# Side-chain changes in a nanobody against an Impact N-terminal domain-containing protein

The target is an Impact N-terminal domain-containing protein from Agaricomycetes fungi, possibly just one domain of it.

Target sequence: MDDSSTKKSVGTLDSFIKSSRPPPEPLATSQEIRDRGSIFVANIYQATSPEEAKARINHLKHVVHGSRPASHEIAAWRCMVLKYGRTGLGGPDDFELRSGSTDDGENWAGGKVLKVMQIQAIIDAVVIVSRW

Starting nanobody (VHH): QVQLVESGGGLVQAGGSLRLSCAASGFTISTYTTRWYRQAPGKEREWVAAIFPGIDITYYADSVKGRFTISRDNAKNTVYLQMNSLKPEDTAVYYCNVINVGPSGKILFYWGQGTQVTVSA

Computed backbone of the complex, before any changes:
């Protein structure tokens, strides 16, 4: 018995109201790394869905960096999304991994960030590498 | 012979502190994301805190932020949850969970059996 359409309708209005609220602070921010004339800063945010990850990327890009835009906001996310009707208390079959990346105009860069997240077993997060 | 065992629960007065332990055997806990969950009577199990593998980046549910601290001791193969300024609404069974997705895409996922925390008014 799935009642998601009713929740979606109510959530749509609440989403507009909630989306005007500031998102949470990053879990961590790196020091500046200077390399061959560029400045890099990495930010990690909690994100439990691709939609939340994209919201963090957009907020960083357009709000946090709005007055001094980075030339690239390179990002990757890995989110363990709960399958419908599951509690999260069972085995791995309760979840599916939803992951992705964005190069933001810098070829292959998002895939490299994603690879690091895979090697480091980072989940339920979005990693954003800003380049100036 | 993989095992994940919580301990450190008990009865404590409001405002008090407890430290929970999640001890791993048969695998290296620092290669997994470790998360704490809790389940209060009559409620769904909810996420509380997490620590990333290999690095000490931590994050918390809003309801416990500033009061709870997750940490890891690699030498003891153990993750801790330090719980300060406890409130009656923190009463629950606390579970630790470890998860990693290996290079082949195989999910590695274990739960402990839980430890009871009871906070009296």
């Amino acid at each position: 018995m799935d009642d998601s359409s009713t929740k979606k309708s109510v959530g749509t209005l609440d989403s507009f109201i909630k989306s005007s609220r500031p998102p949470p602070e990053p879990l961590a921010t790196s020091q500046e790394i200077r390399d061959r004339g560029s400045i890099f800063v990495a930010n990690i945010y909690q994100a439990t869905s691709p939609e939340e990850a994209k919201a963090r990327i957009n907020h960083l890009k357009h709000v946090v960096h709005g007055s001094r835009p980075a030339s690239h906001e390179i990002a990757a996310w890995r989110c363990m999304v709960l399958k419908y009707g599951r509690t999260g208390l069972g085995g791995p079959d309760d979840f599916e991994l939803r992951s992705g990346s964005t190069d933001d105009g810098e070829n292959w860069a998002g895939g490299k960030v994603l690879k690091v997240m895979q090697i480091q077993a980072i989940i339920d997060a979005v990693v954003i590498v800003s380049r100036w | 012979q993989v095992q994940l065992v919580e301990s450190g629960g008990g009865l404590v007065q409001a405002g008090g502190s407890l430290r929970l332990s999640c001890a791993a055997s048969g695998f290296t806990i620092s290669t997994y994301t470790t998360r704490w969950y809790r389940q209060a009577p009559g409620k769904e199990r909810e996420w509380v805190a997490a620590i990333f593998p290999g690095i000490d980046i931590t994050y918390y549910a809003d309801s416990v932020k500033g009061r709870f601290t997750i940490s890891r001791d690699n030498a003891k193969n153990t993750v801790y949850l330090q719980m300060n300024s406890l409130k009656p609404e923190d009463t629950a069974v606390y579970y630790c969970n470890v998860i990693n997705v290996g290079p082949s895409g195989k999910i590695l996922f274990y739960w402990g059996q839980g430890t009871q925390v009871t906070v009296s008014a």

Both chains are numbered sequentially, with no antibody numbering scheme. The site spans target strands (including L27, I44, R78 and M80), helical segments (including L13, P92 and Q118) and loops (including A121 to I123).

All structures and outcomes here are computational predictions, likely but not verified by measurement. Each round alters the current lead, the best design so far. The starting nanobody has no reliably modelled pose.

## Round 1: I57V and F109N

With I57V in CDR2 and F109N in CDR3, the design ranks lower than the start. Both changes remove nonpolar surface, but neither design settles into a dependable pose, so contacts cannot explain the result.

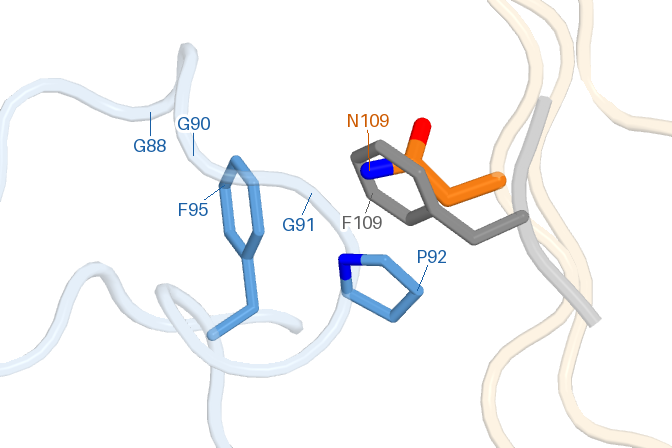
F109N near target G91, P92 and F95, with the old side chain gray, the new one orange and target residues blue. Dashes in these pictures mark polar contacts in a single prediction; the description keeps to bonds found in a majority of the models.

## Round 2: G54R and F109M

G54R in CDR2 and F109M in CDR3 bring a predicted gain, and both are kept. A defined pose appears: R54 hydrogen-bonds to the backbone of target Q120, while M109 lies against target G91, P92 and F95. Flexible, nonpolar methionine plausibly suits that patch, though this round cannot divide the credit.

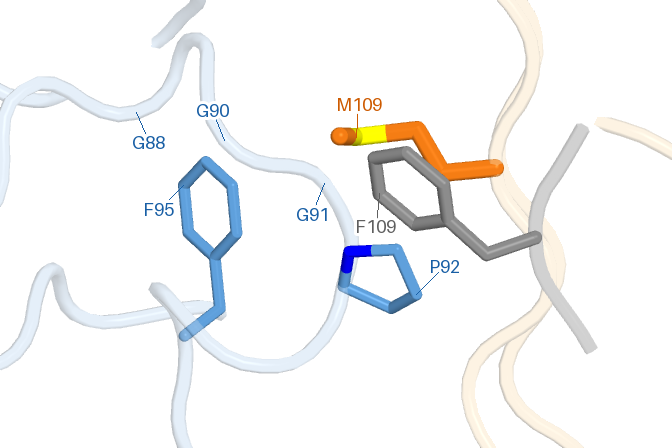
F109M beside target G91, P92 and F95.

## Round 3: K106R

K106R in CDR3 is superior by the score and joins the current lead. Neither lysine nor arginine holds a lasting contact with the target, so the contacts leave this gain unexplained.

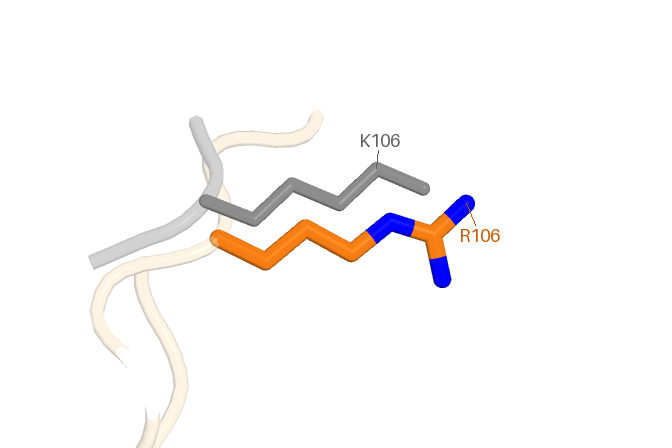
K106R, with no target residue close enough to draw.

## Round 4: I55V

I55V in CDR2 produces a large predicted loss. I55 has no persistent target contact, yet removing one carbon leaves the pose uncertain. It may support the loop's shape, but the contacts do not show this.

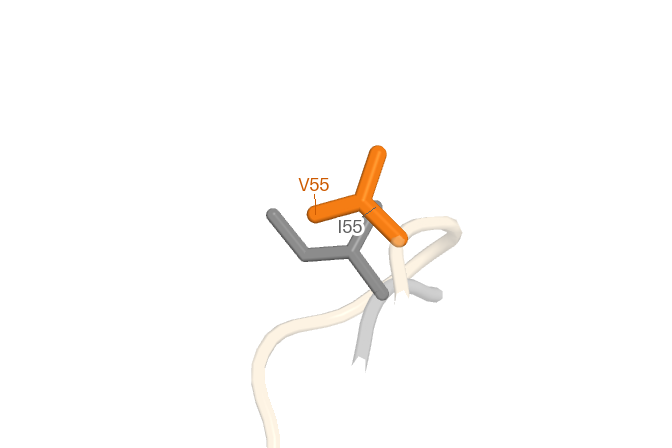
I55V, with no target residue near enough to appear.

## Round 5: F52I

F52I in CDR2 ranks far lower. F52 nestles against target L27, I44, I122 and A125, whereas isoleucine yields no dependable pose. Being nonpolar is apparently not enough: this patch seems to need the broad, flat ring.

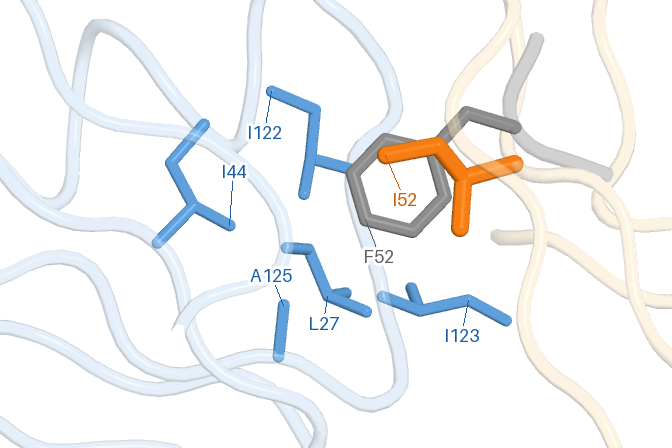
F52I among target L27, I44, I122 and A125.

## Round 6: R54Y and G102A

R54Y in CDR2 with G102A in CDR3 is inferior by the score. Y54 rests against target Q120 in place of the hydrogen bond, and A102 loses glycine's backbone bond to target R78.

The pose shifts: binder I107 gains contact with target F95, but binder V101 lets go of target R78 and M80, and binder P103 leaves target Q118. The added methyl may disturb the CDR3 backbone, although either change could be responsible.

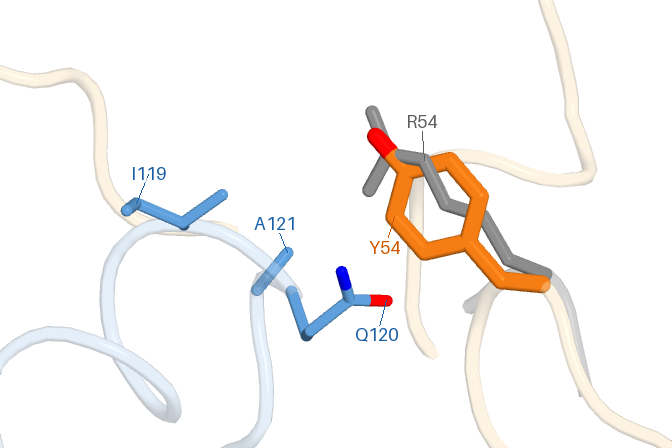
R54Y beside target I119, Q120 and A121.

## Round 7: F52K and I99P

A predicted loss follows F52K in CDR2 and I99P in CDR3. The nanobody adopts a different pose. Position 52 leaves its hydrophobic patch, with lysine forming a salt bridge to target D3 and touching target T48. Position 99 trades target M80 and I123 for F95. The new contacts apparently cannot replace the original nonpolar packing.

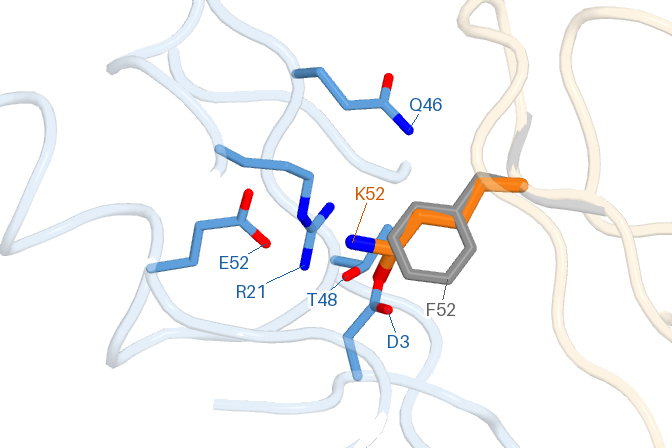
F52K near target D3 and T48, with the old binder laid onto the new pose.

## Round 8: I99V

I99V in CDR3 ranks higher and is carried forward. Valine touches target M80 and I123, just as isoleucine does. With the partners unchanged, one inference is that the smaller branched side chain fits more comfortably.

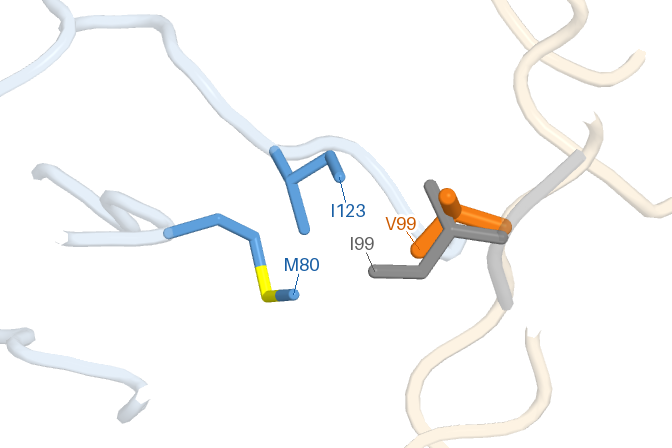
I99V against target M80 and I123.

## Round 9: T33L and R54T

The pairing of T33L in CDR1 and R54T in CDR2 is inferior by the score. T33 only grazes target A121 and I123, while leucine packs against I123. T54 still hydrogen-bonds to target Q120. These reasonable-looking contacts do not account for the loss.

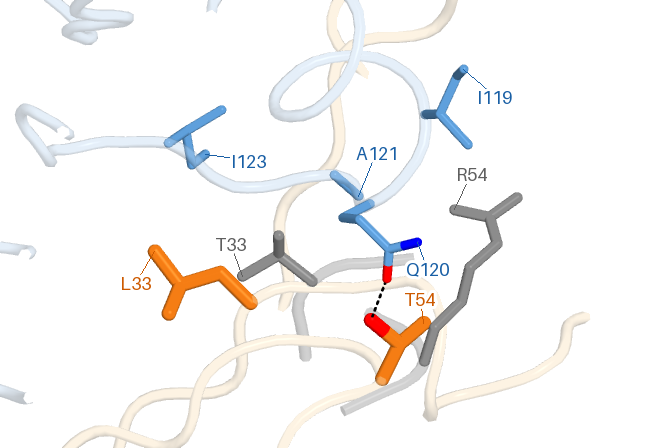
R54T and T33L near target Q120, A121 and I123.

## Round 10: T33D and P103V

T33D in CDR1 and P103V in CDR3 give a predicted gain, and the current lead takes both. D33 merely brushes target I123. Where P103 has no consistent contact in the preceding lead, V103 packs against target Q118 and I119, and framework Y37 also gains contact with target L13. The added packing is a plausible cause, but neither change is tested alone.

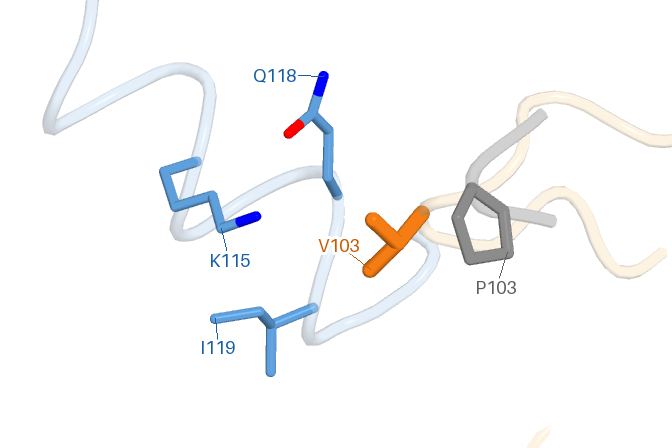
P103V beside target K115, Q118 and I119.

## Round 11: D33N and F52P

With D33N in CDR1 and F52P in CDR2, the design ranks far lower. No reliable pose remains. D33 has only marginal contact to lose, while proline removes the ring covering target L27, I44 and I122 and constrains the backbone. Round 5 makes F52P the likelier cause, without clearing D33N.

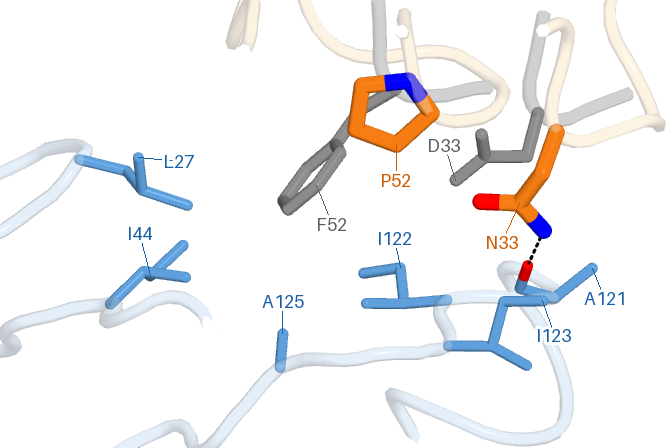
F52P and D33N near target L27, I44, I122 and I123.

## Round 12: R54G

Reverting CDR2 with R54G leaves the ranking about level, and the current lead keeps arginine. The hydrogen bond to the backbone of target Q120 disappears, as does binder Y37's contact with target L13. Neither seems essential here, which hints that M109 matters more in round 2.

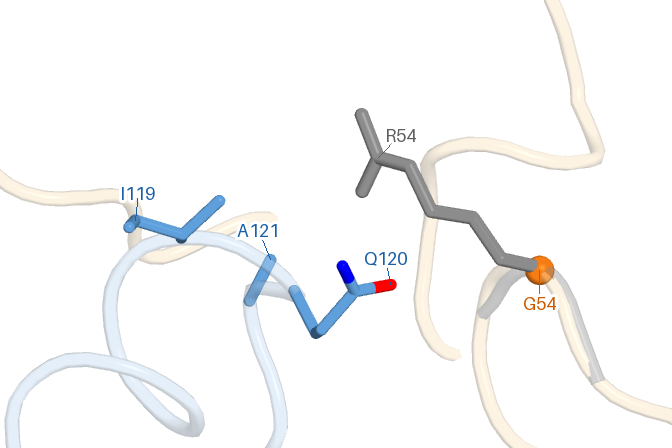
R54G next to target I119, Q120 and A121.

## Round 13: R54W and V99F

R54W in CDR2 and V99F in CDR3 cause a large predicted loss. The model can no longer place the nanobody with confidence. Phenylalanine may overfill valine's space against target M80 and I123, consistent with round 8, though tryptophan replacing the arginine at target Q120 could also interfere.

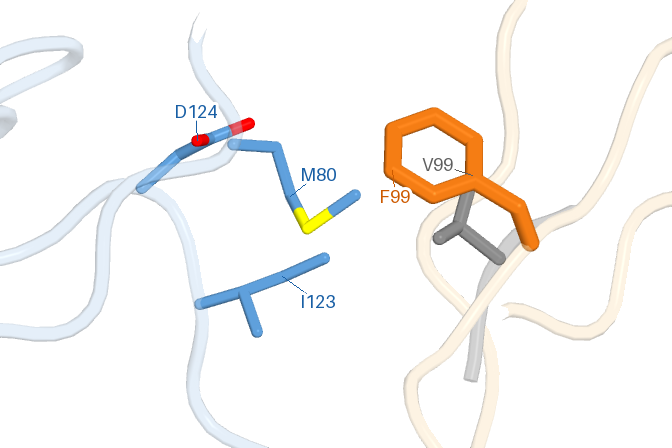
V99F beside target M80, I123 and D124.

## Round 14: D33E and I57P

D33E in CDR1 plus I57P in CDR2 is far inferior by the score. Aspartate just skims target I123, but the longer glutamate brings its negative charge close to target D124. Proline keeps I57's contact with target L27 and loses A28. Repulsion and reduced packing may both contribute.

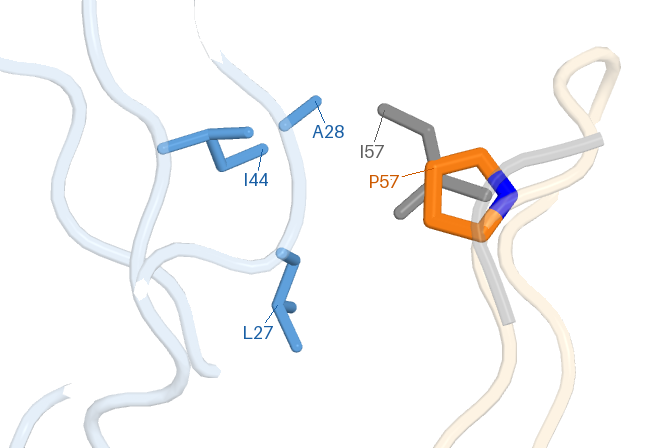
I57P near target L27, A28 and I44.

## Round 15: I57F

I57F in CDR2 ranks lower. Isoleucine sits against target L27 and A28, while phenylalanine keeps A28, reaches I44 and gives up L27. An aliphatic branch seems to match this strand surface better than a ring.

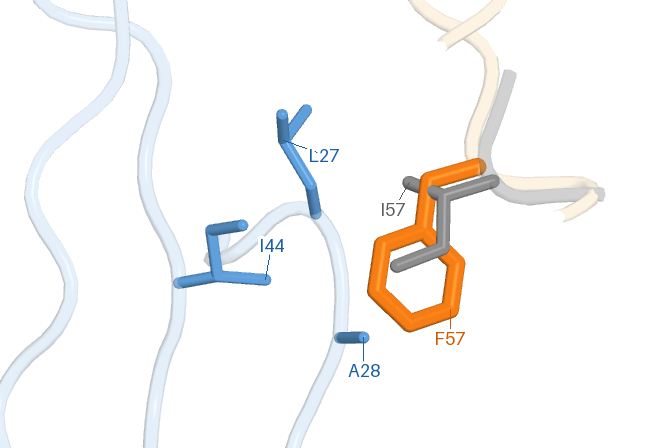
I57F beside target L27, A28 and I44.

## The resulting design

The best design is that of round 10, carrying T33D, G54R, I99V, P103V, K106R and F109M. It ranks far higher than the start, and its interface is predicted with confidence.

Final sequence: QVQLVESGGGLVQAGGSLRLSCAASGFTISTYDTRWYRQAPGKEREWVAAIFPRIDITYYADSVKGRFTISRDNAKNTVYLQMNSLKPEDTAVYYCNVVNVGVSGRILMYWGQGTQVTVSA

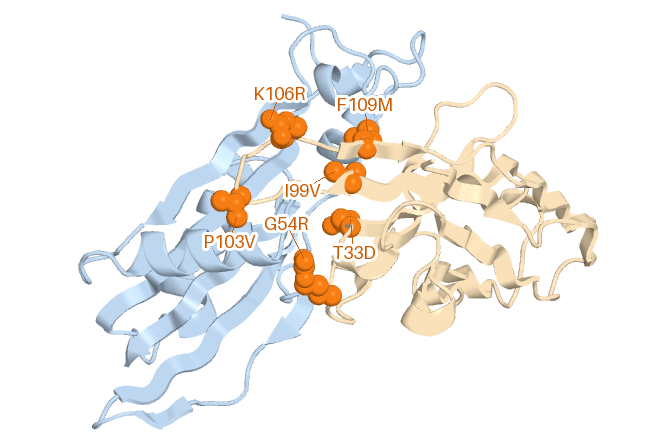
The whole final complex, with the target pale blue, the binder pale orange and side chains that differ from the start as orange spheres.

## What the target wants from a binder

The predictions favor closely fitted nonpolar side chains. In CDR2, that means aromatic F52 on target L27, I44 and I122, and branched I57 on target L27 and A28. In CDR3, it means compact V99 on target M80 and I123. V103 on target Q118 and I119, and M109 on target G91, P92 and F95, also appear suitable, though each arrives in a pair.

Polar anchors accompany this packing: binder R35 forms a salt bridge with target D124, and the backbone of binder V101 and G102 hydrogen-bonds to target R78. Binder Y59 and I107 extend the packing, as do framework Y37, R45 and W111, but none of these is varied. Arginine at binder position 54 looks optional, while I55 and R106 are favored despite lacking steady contacts.

The predictions argue against removing the ring at binder position 52, or placing one at 57. More tentatively, they disfavor bulk at 99, proline at 52, 57 or 99, replacing G102, and an acidic side chain at 33 long enough to approach target D124.